Redesigning a minibinder against a DUF4154 protein

The target is a DUF4154 domain-containing protein from Niastella populi.

Target sequence: MVVMIVFSVSPFGYGKAQNAMNYSVHANIIYHFTKYVDWPEKSKTDDFIIGVIGETMLFDELKRITGNKKAWNQRIVVRRFSPSQTTYDCHILFVSEEESSSLKKITARTEKDPVLLVCEEKGGASKGACISFNVVSDRLKLEINKKNIDQRGLSIANELLRLGTLVK

Starting binder sequence: MREKLKRLLRELAEEIQKNPDDIDAIFDLFFKFAGRLSKDEAQEFLNKVYRLLKVASEGKGSEAFEKKLEEALEE

Co-folded model of the target and the binder:
């Protein structure tokens, strides 16, 4: 009881860096997807939108890291989306582990759009996502489904592709 | 190629310590170095760099970072 209250009261004193899932590094990597994935020309107007589904610290870390950065000439805007939306107007859509039960539905609603679907569920890239972050014992493993990326009209550079485990 | 991975990790670690907030420079160098490694080594390099960046983001100073670097080099 007291220990739980101390953690509740002290998260600010201990900082976000004590989170087992270090979303600062996740945010950095996701930002670099804008450099190693190419979107079709019709997606290169207006803002570059990074969508986040779920209540994760990734949202705040992405806003902090990308606040004054661009994807080429597009201003980067980070938006929170609901797992229940029928459309997702964005370039990158991240689905948190806690919302993994919605991944199949989100896949179906985005698979015909040039949306890079990213998740953190193990095996999510085999279930329709493009890229999955899998962290076990402080080790990061990217799962990358090139077929899903290509079918969405996106193109992934070999520099990023080779960093991940290719999945079907 | 183990010695090459260690050398590249040391060089990238120096860049992280020098300018930890310059994520563009750090990741530009990371991708350049990863390109010089085999696929398996590049994935190992990503794992080691992930842990270094995590420690750097925690702000515990150069001694903690260097300890983590030595641990990563020994694996």

Every structure and effect described here comes from computer prediction rather than measurement.

Step 1 applies Ser57Val/Lys68Glu to the starting binder, our baseline. Ser57 only grazes the target's Ser24, and Lys68 has no regular partner. The pair ranks worse and is dropped. Val57 reaches target Met21, but the binder's Arg51 and Glu75 lose contacts with target Asp138 and Arg139, which may outweigh that gain.

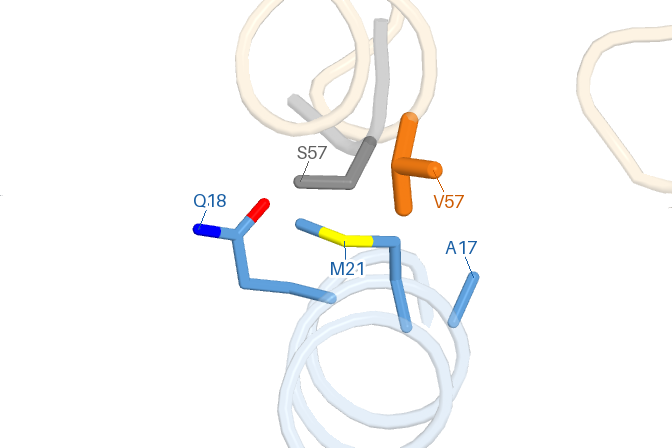
Ser57Val near target Ala17, Gln18 and Met21, with the old binder overlaid on the new pose, the old side chain gray, the new one orange and target residues blue. Here and below, any dashes link polar atoms that lie close in one sampled model; some don't hold up in repeat predictions, and the text doesn't count them.

Step 2 is Phe27His/Phe31Leu/Ala34Gly/Asn47Leu. The two phenylalanines, on the binder's second helix, cover a target patch including Ile29, His32, Tyr36 and Leu163, while Ala34 and Asn47 hydrogen-bond to target Arg162 and Leu140. Predicted binding is greatly reduced. The binder shifts, His27 and Leu31 cover less of the patch, and Leu47 loses the hydrogen bond. Poorer hydrophobic packing is one plausible cause.

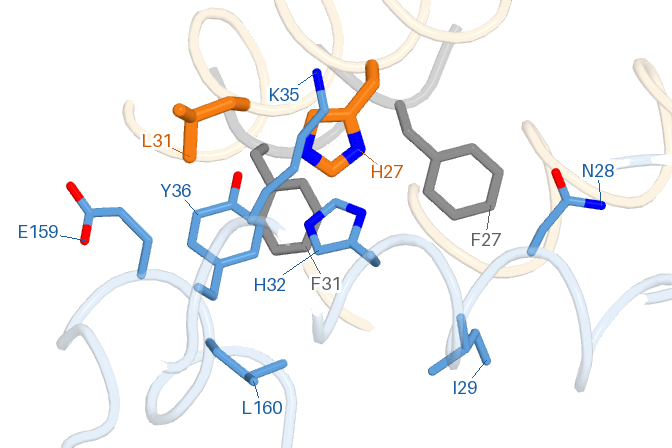
Phe31Leu and Phe27His with target Ile29, His32, Tyr36 and Glu159.

Step 3, Leu37Gln/Glu75Asp, changes two loop residues. Leu37 bonds to target Arg162 through its backbone, and Glu75 forms a salt bridge with target Arg139. This design ranks far worse. Gln37 keeps the backbone bond, but the shorter Asp75 loses the bridge, and packing on target Ile29 and Leu140 thins. The leucine may also help hold the binder's helices together.

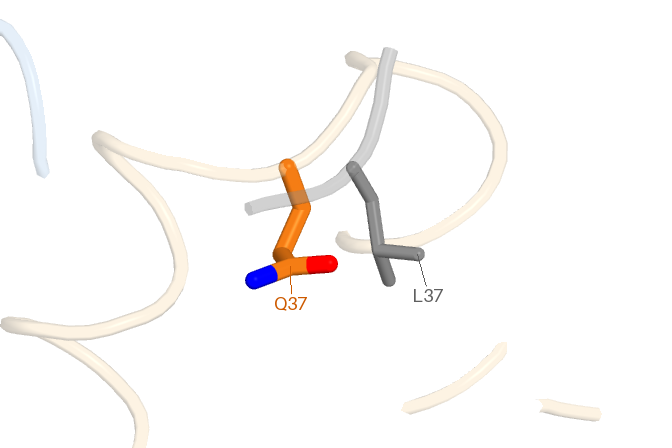
Leu37Gln, with no target residue near enough to be drawn.

In step 4, Gln43Trp/Glu75Arg replaces that same glutamate and a third-helix glutamine that hydrogen-bonds to the target backbone at Arg162 and Gly164. Predicted affinity decreases sharply. Trp43 makes only glancing contacts, and Arg75 finds no partner. The ring may be too bulky here, and target Arg139 would tend to repel another arginine.

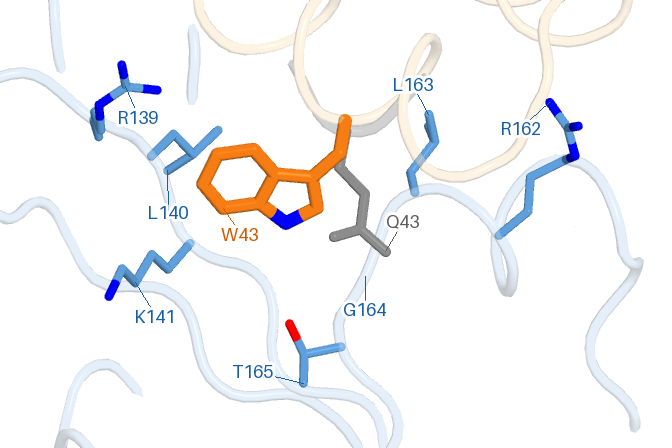
Gln43Trp among target Arg139, Leu140, Arg162, Leu163 and Gly164.

Step 5 tries Leu46Val/Asn47Phe on the third helix. Leu46 rests against target Leu140 and Leu142, and Asn47 bonds to the Leu140 backbone. The changes are expected to hurt. Val46 touches target Leu163 instead, while Phe47 lies against Arg139 and Leu140 without the hydrogen bond. Both reach and polarity probably count beside these target strands.

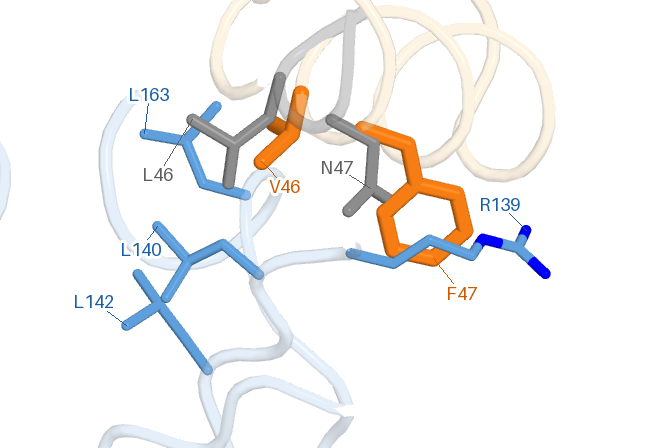
Asn47Phe and Leu46Val with target Arg139, Leu140, Leu142 and Leu163.

Step 6 brings Phe27Tyr/Ala42Glu/Leu53Phe/Lys54Pro. On the target, Phe27 touches Asn28, Ile29 and His32, Ala42 grazes Arg162, Leu53 meets Val25, and Lys54 pairs with Asp138. The variant is predicted to bind more weakly. Glu42 gains a salt bridge to Arg162, but Tyr27 loses Ile29 and Pro54 loses Asp138. Proline may also strain the third helix.

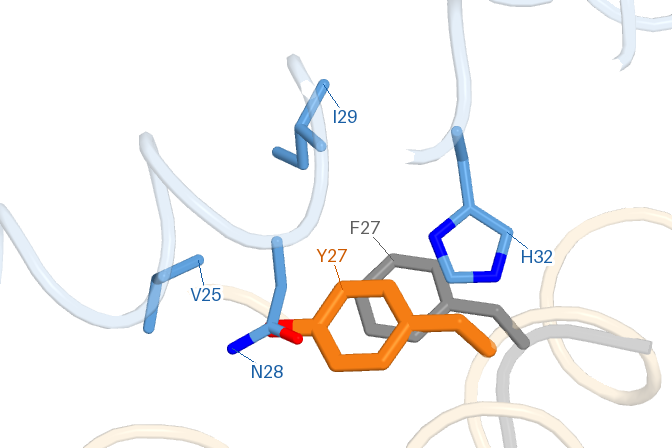
Phe27Tyr beside target Val25, Asn28, Ile29 and His32.

Step 7 is Ser38Asp/Tyr50Val. Ser38 skims target Arg162 from a loop, whereas Tyr50 spans target Val25, Val135, Asp138 and Leu140. Predicted binding is reduced. Asp38 stays peripheral and Val50 keeps only Val25, suggesting that valine is too small for the space the ring fills.

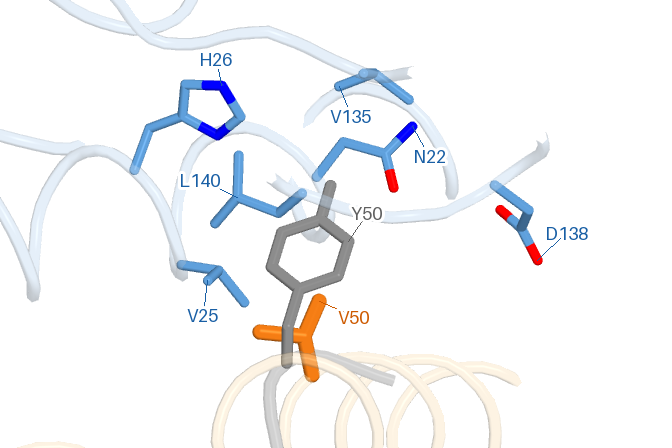
Tyr50Val with target Val25, Val135, Asp138 and Leu140.

Step 8 combines Ile23Phe/Leu29Arg/Ala34Val/Gln43Arg. Ile23 touches target Asn28, Tyr31, Ile65 and Lys69, Leu29 has no lasting contact, and Ala34 and Gln43 bond to target Arg162. Predicted binding is essentially unchanged, so the baseline stays. Phe23 settles on target Val25 and Asn28, Arg29 remains unengaged, and Val34 and Arg43 trade hydrogen bonds for packing around target Leu163. Gains and losses may cancel.

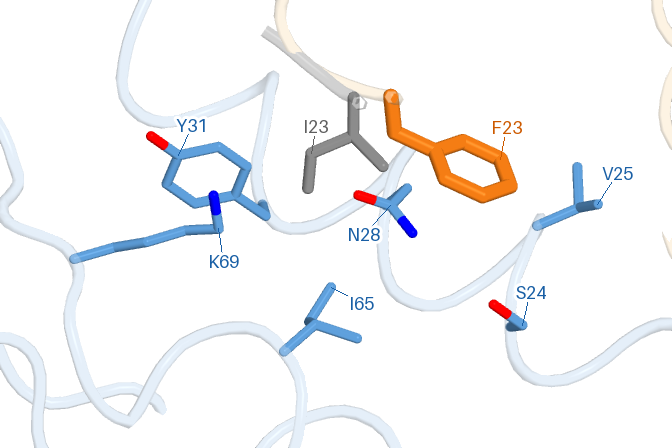
Ile23Phe with target Val25, Asn28, Tyr31, Ile65 and Lys69.

Step 9, Ile23Phe/Asn47Asp, replaces the same isoleucine along with the asparagine that lies against target Arg139 and bonds to Leu140. Predicted affinity increases, and both changes enter the baseline. Asp47 keeps the hydrogen bond and adds a salt bridge to Arg139. Phe23 again meets target Val25 and Asn28, and the binder's Tyr50 gains a hydrogen bond to target His26. The new charge pair is an appealing explanation, though neither change is tested alone.

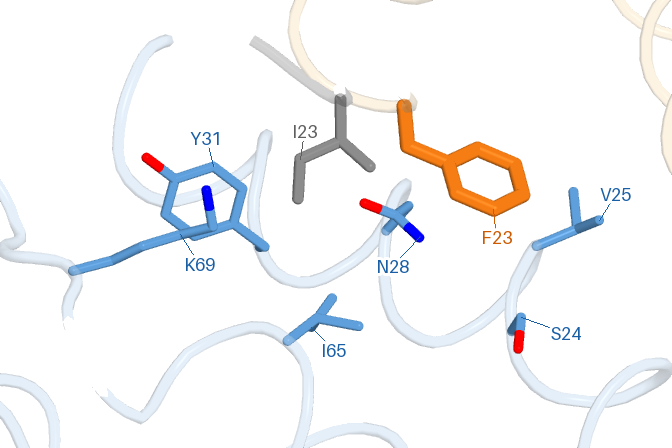
Ile23Phe near target Ser24, Val25, Asn28 and Tyr31.

Step 10 makes Lys39Arg/Glu58Leu/Lys60Asn/Glu75Ser. Lys39 leans on target Arg162, Glu75 pairs with target Arg139, and the other two have no consistent contact. The result ranks worse than the new baseline. Arg39 adds contacts with target Gly164 and Leu166, and Leu58 reaches Met21, but Ser75 gives up the salt bridge, which may matter more.

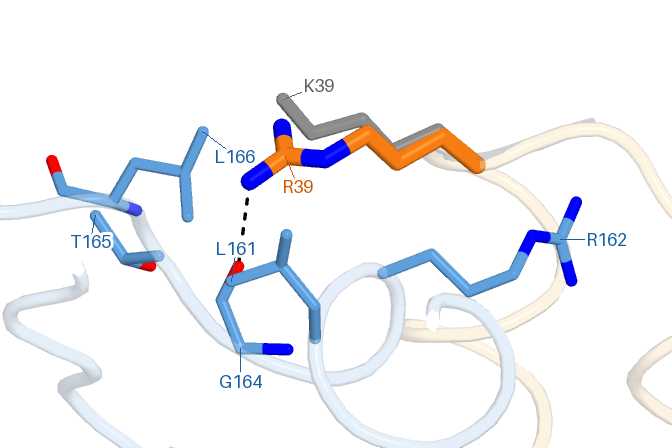
Lys39Arg with target Arg162, Gly164 and Leu166.

Step 11 tests Lys54Leu/Glu58Arg on the third helix, where Lys54 pairs with target Asp138 and Glu58 is unengaged. It ranks about level with the baseline and is not kept. Leu54 lies against target Asn22, Val25 and Asp138, while Arg58 contacts Met21 and Asn22 and takes over the salt bridge. The two arrangements appear roughly equivalent.

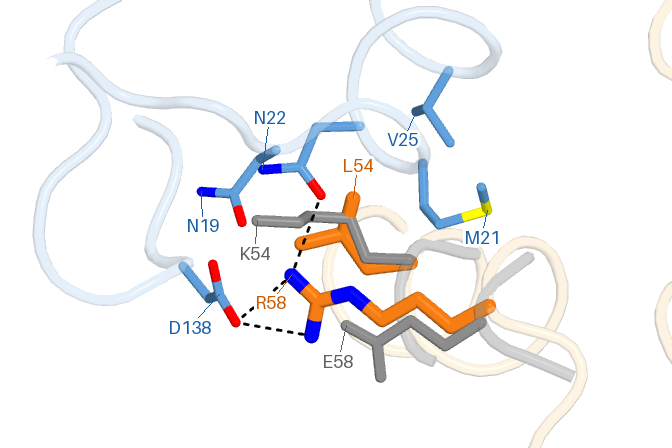
Lys54Leu and Glu58Arg with target Met21, Asn22, Val25 and Asp138.

Step 12 is Phe31Tyr/Leu37His/Leu53Tyr/Glu58Lys. On the target, Phe31 sits among His32, Tyr36, Glu159 and Leu163, Leu37 bonds to Arg162, Leu53 touches Val25, and Glu58 has no partner. These changes are expected to hurt badly. The new residues keep most of those contacts, so the local picture explains little. Elsewhere, the binder's Gln43 and Tyr50 lose hydrogen bonds, perhaps because it seats less well.

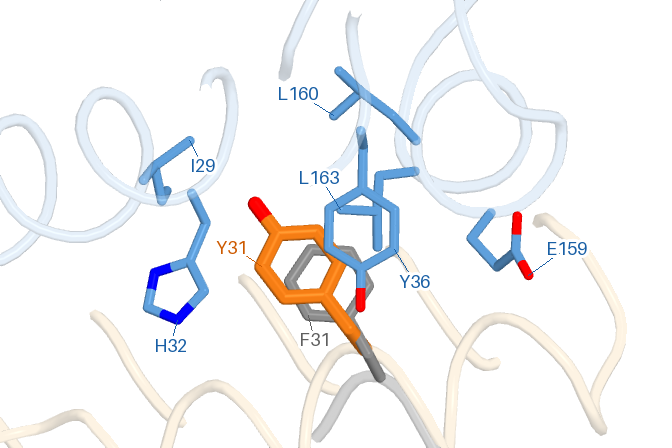
Phe31Tyr among target His32, Tyr36, Glu159, Leu160 and Leu163.

Step 13 introduces Gly35Tyr/Leu37Tyr/Asp47Val/Tyr50Met. Gly35 and Leu37 lie by target Arg162, Asp47 holds target Arg139 and Leu140, and Tyr50 reaches target Val25, His26, Val135 and Leu140. The design ranks far worse. Its position on the target cannot be modelled reliably, so the new contacts are unknown. Removing two well-connected side chains together could be responsible.

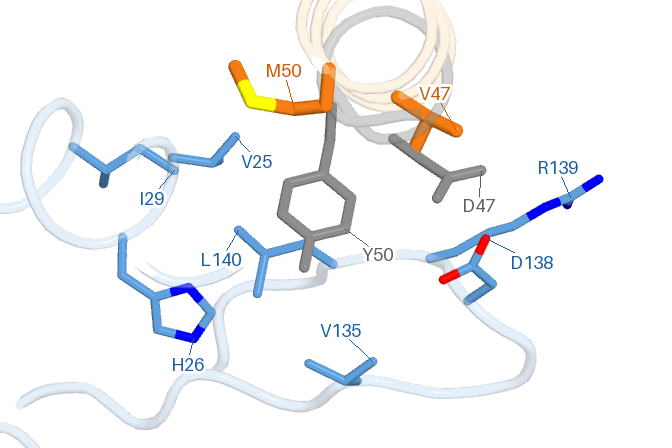
Tyr50Met and Asp47Val with target Val25, His26, Arg139 and Leu140.

Step 14 tries Asp24Tyr/Phe31Pro/Ala34Gly/Arg51Phe. On the target, Asp24 pairs with Lys69, Phe31 covers the Tyr36 patch, Ala34 bonds to Arg162, and Arg51 touches Asp138 and Arg139. Predicted affinity decreases steeply. Again there is no dependable model of the complex, though proline and glycine could well destabilize the second helix.

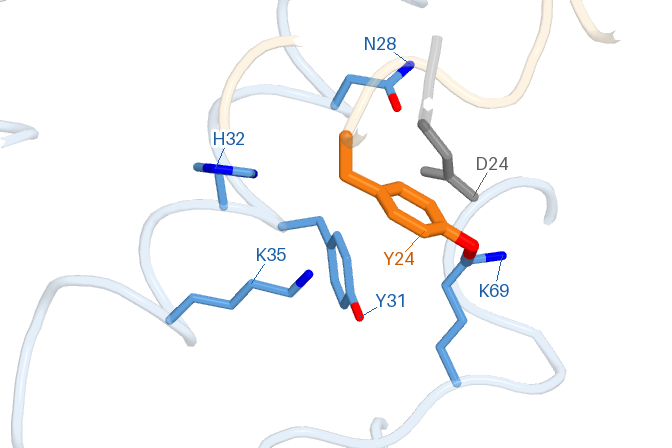
Asp24Tyr near target Tyr31, His32, Lys35 and Lys69.

Step 15, Gln43Ala/Glu58Arg, replaces the glutamine bonded to target Arg162 and Gly164, together with the unengaged Glu58. Predicted binding is about the same, and the baseline stands. Ala43 just brushes target Leu163, and Arg58 rests on target Met21. As in step 8, the glutamine's hydrogen bonds look dispensable, although the accompanying change might compensate.

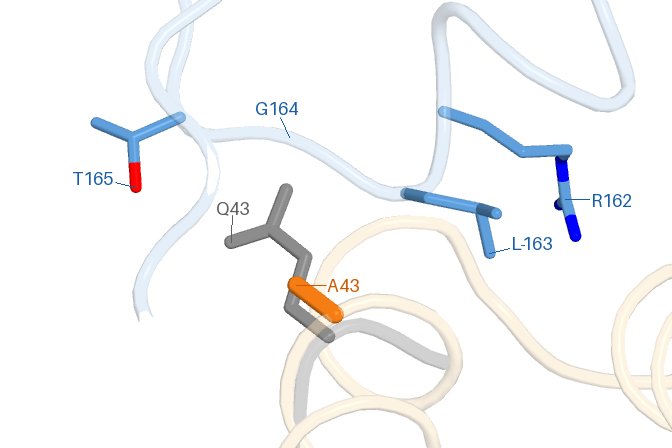
Gln43Ala beside target Arg162, Leu163 and Gly164.

Step 16 makes Phe30Tyr/Leu37Ala/Gly59Asp/Glu75Gln. Phe30, Leu37 and Glu75 contact target Leu163, Arg162 and Arg139 respectively, and Gly59 has no regular partner. The variant is predicted to bind much more weakly. Tyr30 and Ala37 keep their contacts, but the binder shifts and loses salt bridges to target Arg139 and Lys69. The missing charge at 75 and smaller side chain at 37 may both contribute.

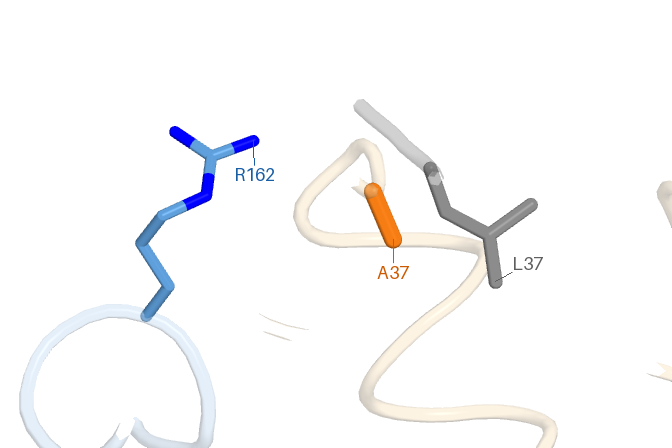
Leu37Ala next to target Arg162.

In step 17, Phe31Asp/Arg51Asp replaces the ring between target Tyr36 and Leu163 and an arginine close to the similarly charged target Arg139. Predicted binding is strongly reduced. Asp51 forms a salt bridge with Arg139, and Asp31 hydrogen-bonds to Tyr36. However, Asp31 also abandons Leu163 and puts negative charge beside target Glu159, probably costing more than the new bonds return.

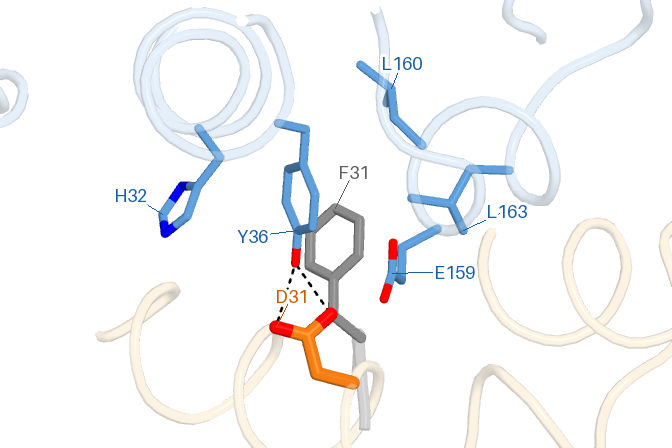
Phe31Asp with target His32, Tyr36, Glu159 and Leu163.

Step 18 is Phe27Leu/Asp28Glu/Leu37Met/Lys54Leu. On the target, Phe27 touches Ile29 and His32, Asp28 hardly reaches Lys35, Leu37 bonds to Arg162, and Lys54 pairs with Asp138. This design is predicted to bind more tightly, and all four changes are kept. Leu27 retains both contacts and adds target Asn28, while the longer Glu28 forms a salt bridge with Lys35. Met37 preserves the backbone bond, Leu54 lies against target Asn22, Val25 and Asp138, and the binder's Asp24 gains hydrogen bonds to His32. A closer fit along this target helix may explain the gain, but no single change can be credited.

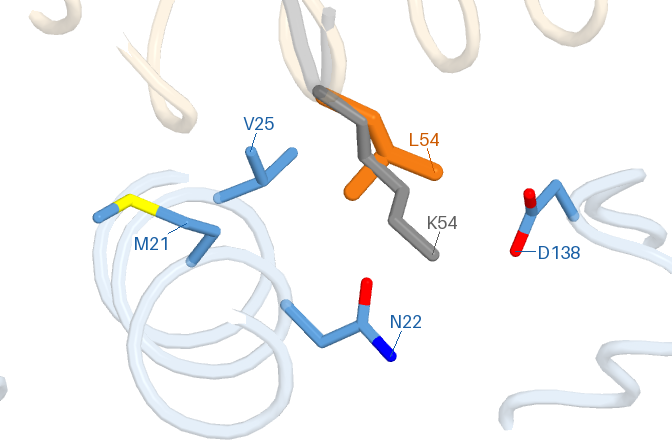
Lys54Leu with target Met21, Asn22, Val25 and Asp138.

The best design overall comes from step 18. It carries Ile23Phe/Phe27Leu/Asp28Glu/Leu37Met/Asn47Asp/Lys54Leu, ranks better than the start and has a confidently predicted interface.

Final binder sequence: MREKLKRLLRELAEEIQKNPDDFDAILELFFKFAGRMSKDEAQEFLDKVYRLLLVASEGKGSEAFEKKLEEALEE

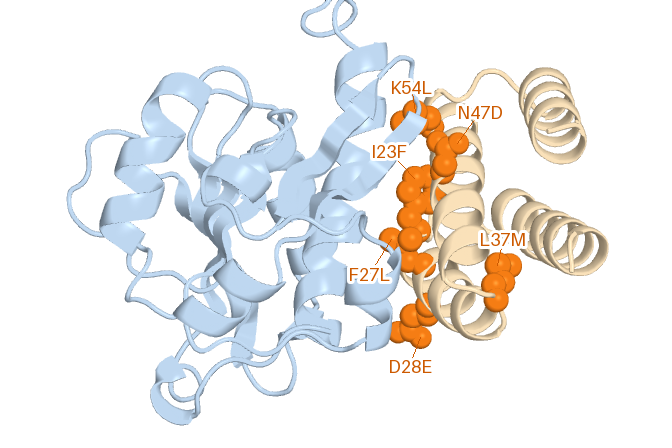
The whole final complex, with the target pale blue, the binder pale orange and side chains that differ from the start as orange spheres.

Because every step combines changes, what this target wants at each position is an inference. The predictions favor a largely hydrophobic center on the binder's second and third helices: Phe31 against target Tyr36 and Leu163, leucine or phenylalanine at 27 against Ile29 and His32, Leu46 against Leu140 and Leu142, and Tyr50 across Val25, His26 and Val135. At binder position 37 they favor leucine or methionine, even though its bond to the target uses the backbone.

Around that center, they favor acidic binder residues facing the target's positive charges: Asp24 and Glu28 toward Lys35, with Asp24 also reaching Lys69, and Asp47 and Glu75 toward Arg139. Binder positions 43 and 54 appear more forgiving, with alanine or arginine tolerated at 43 and leucine at 54. The predictions disfavor designs that replace the binder's Phe31 or Glu75, shrink Tyr50, make position 47 hydrophobic or put proline into an interface helix, even when new contacts appear elsewhere.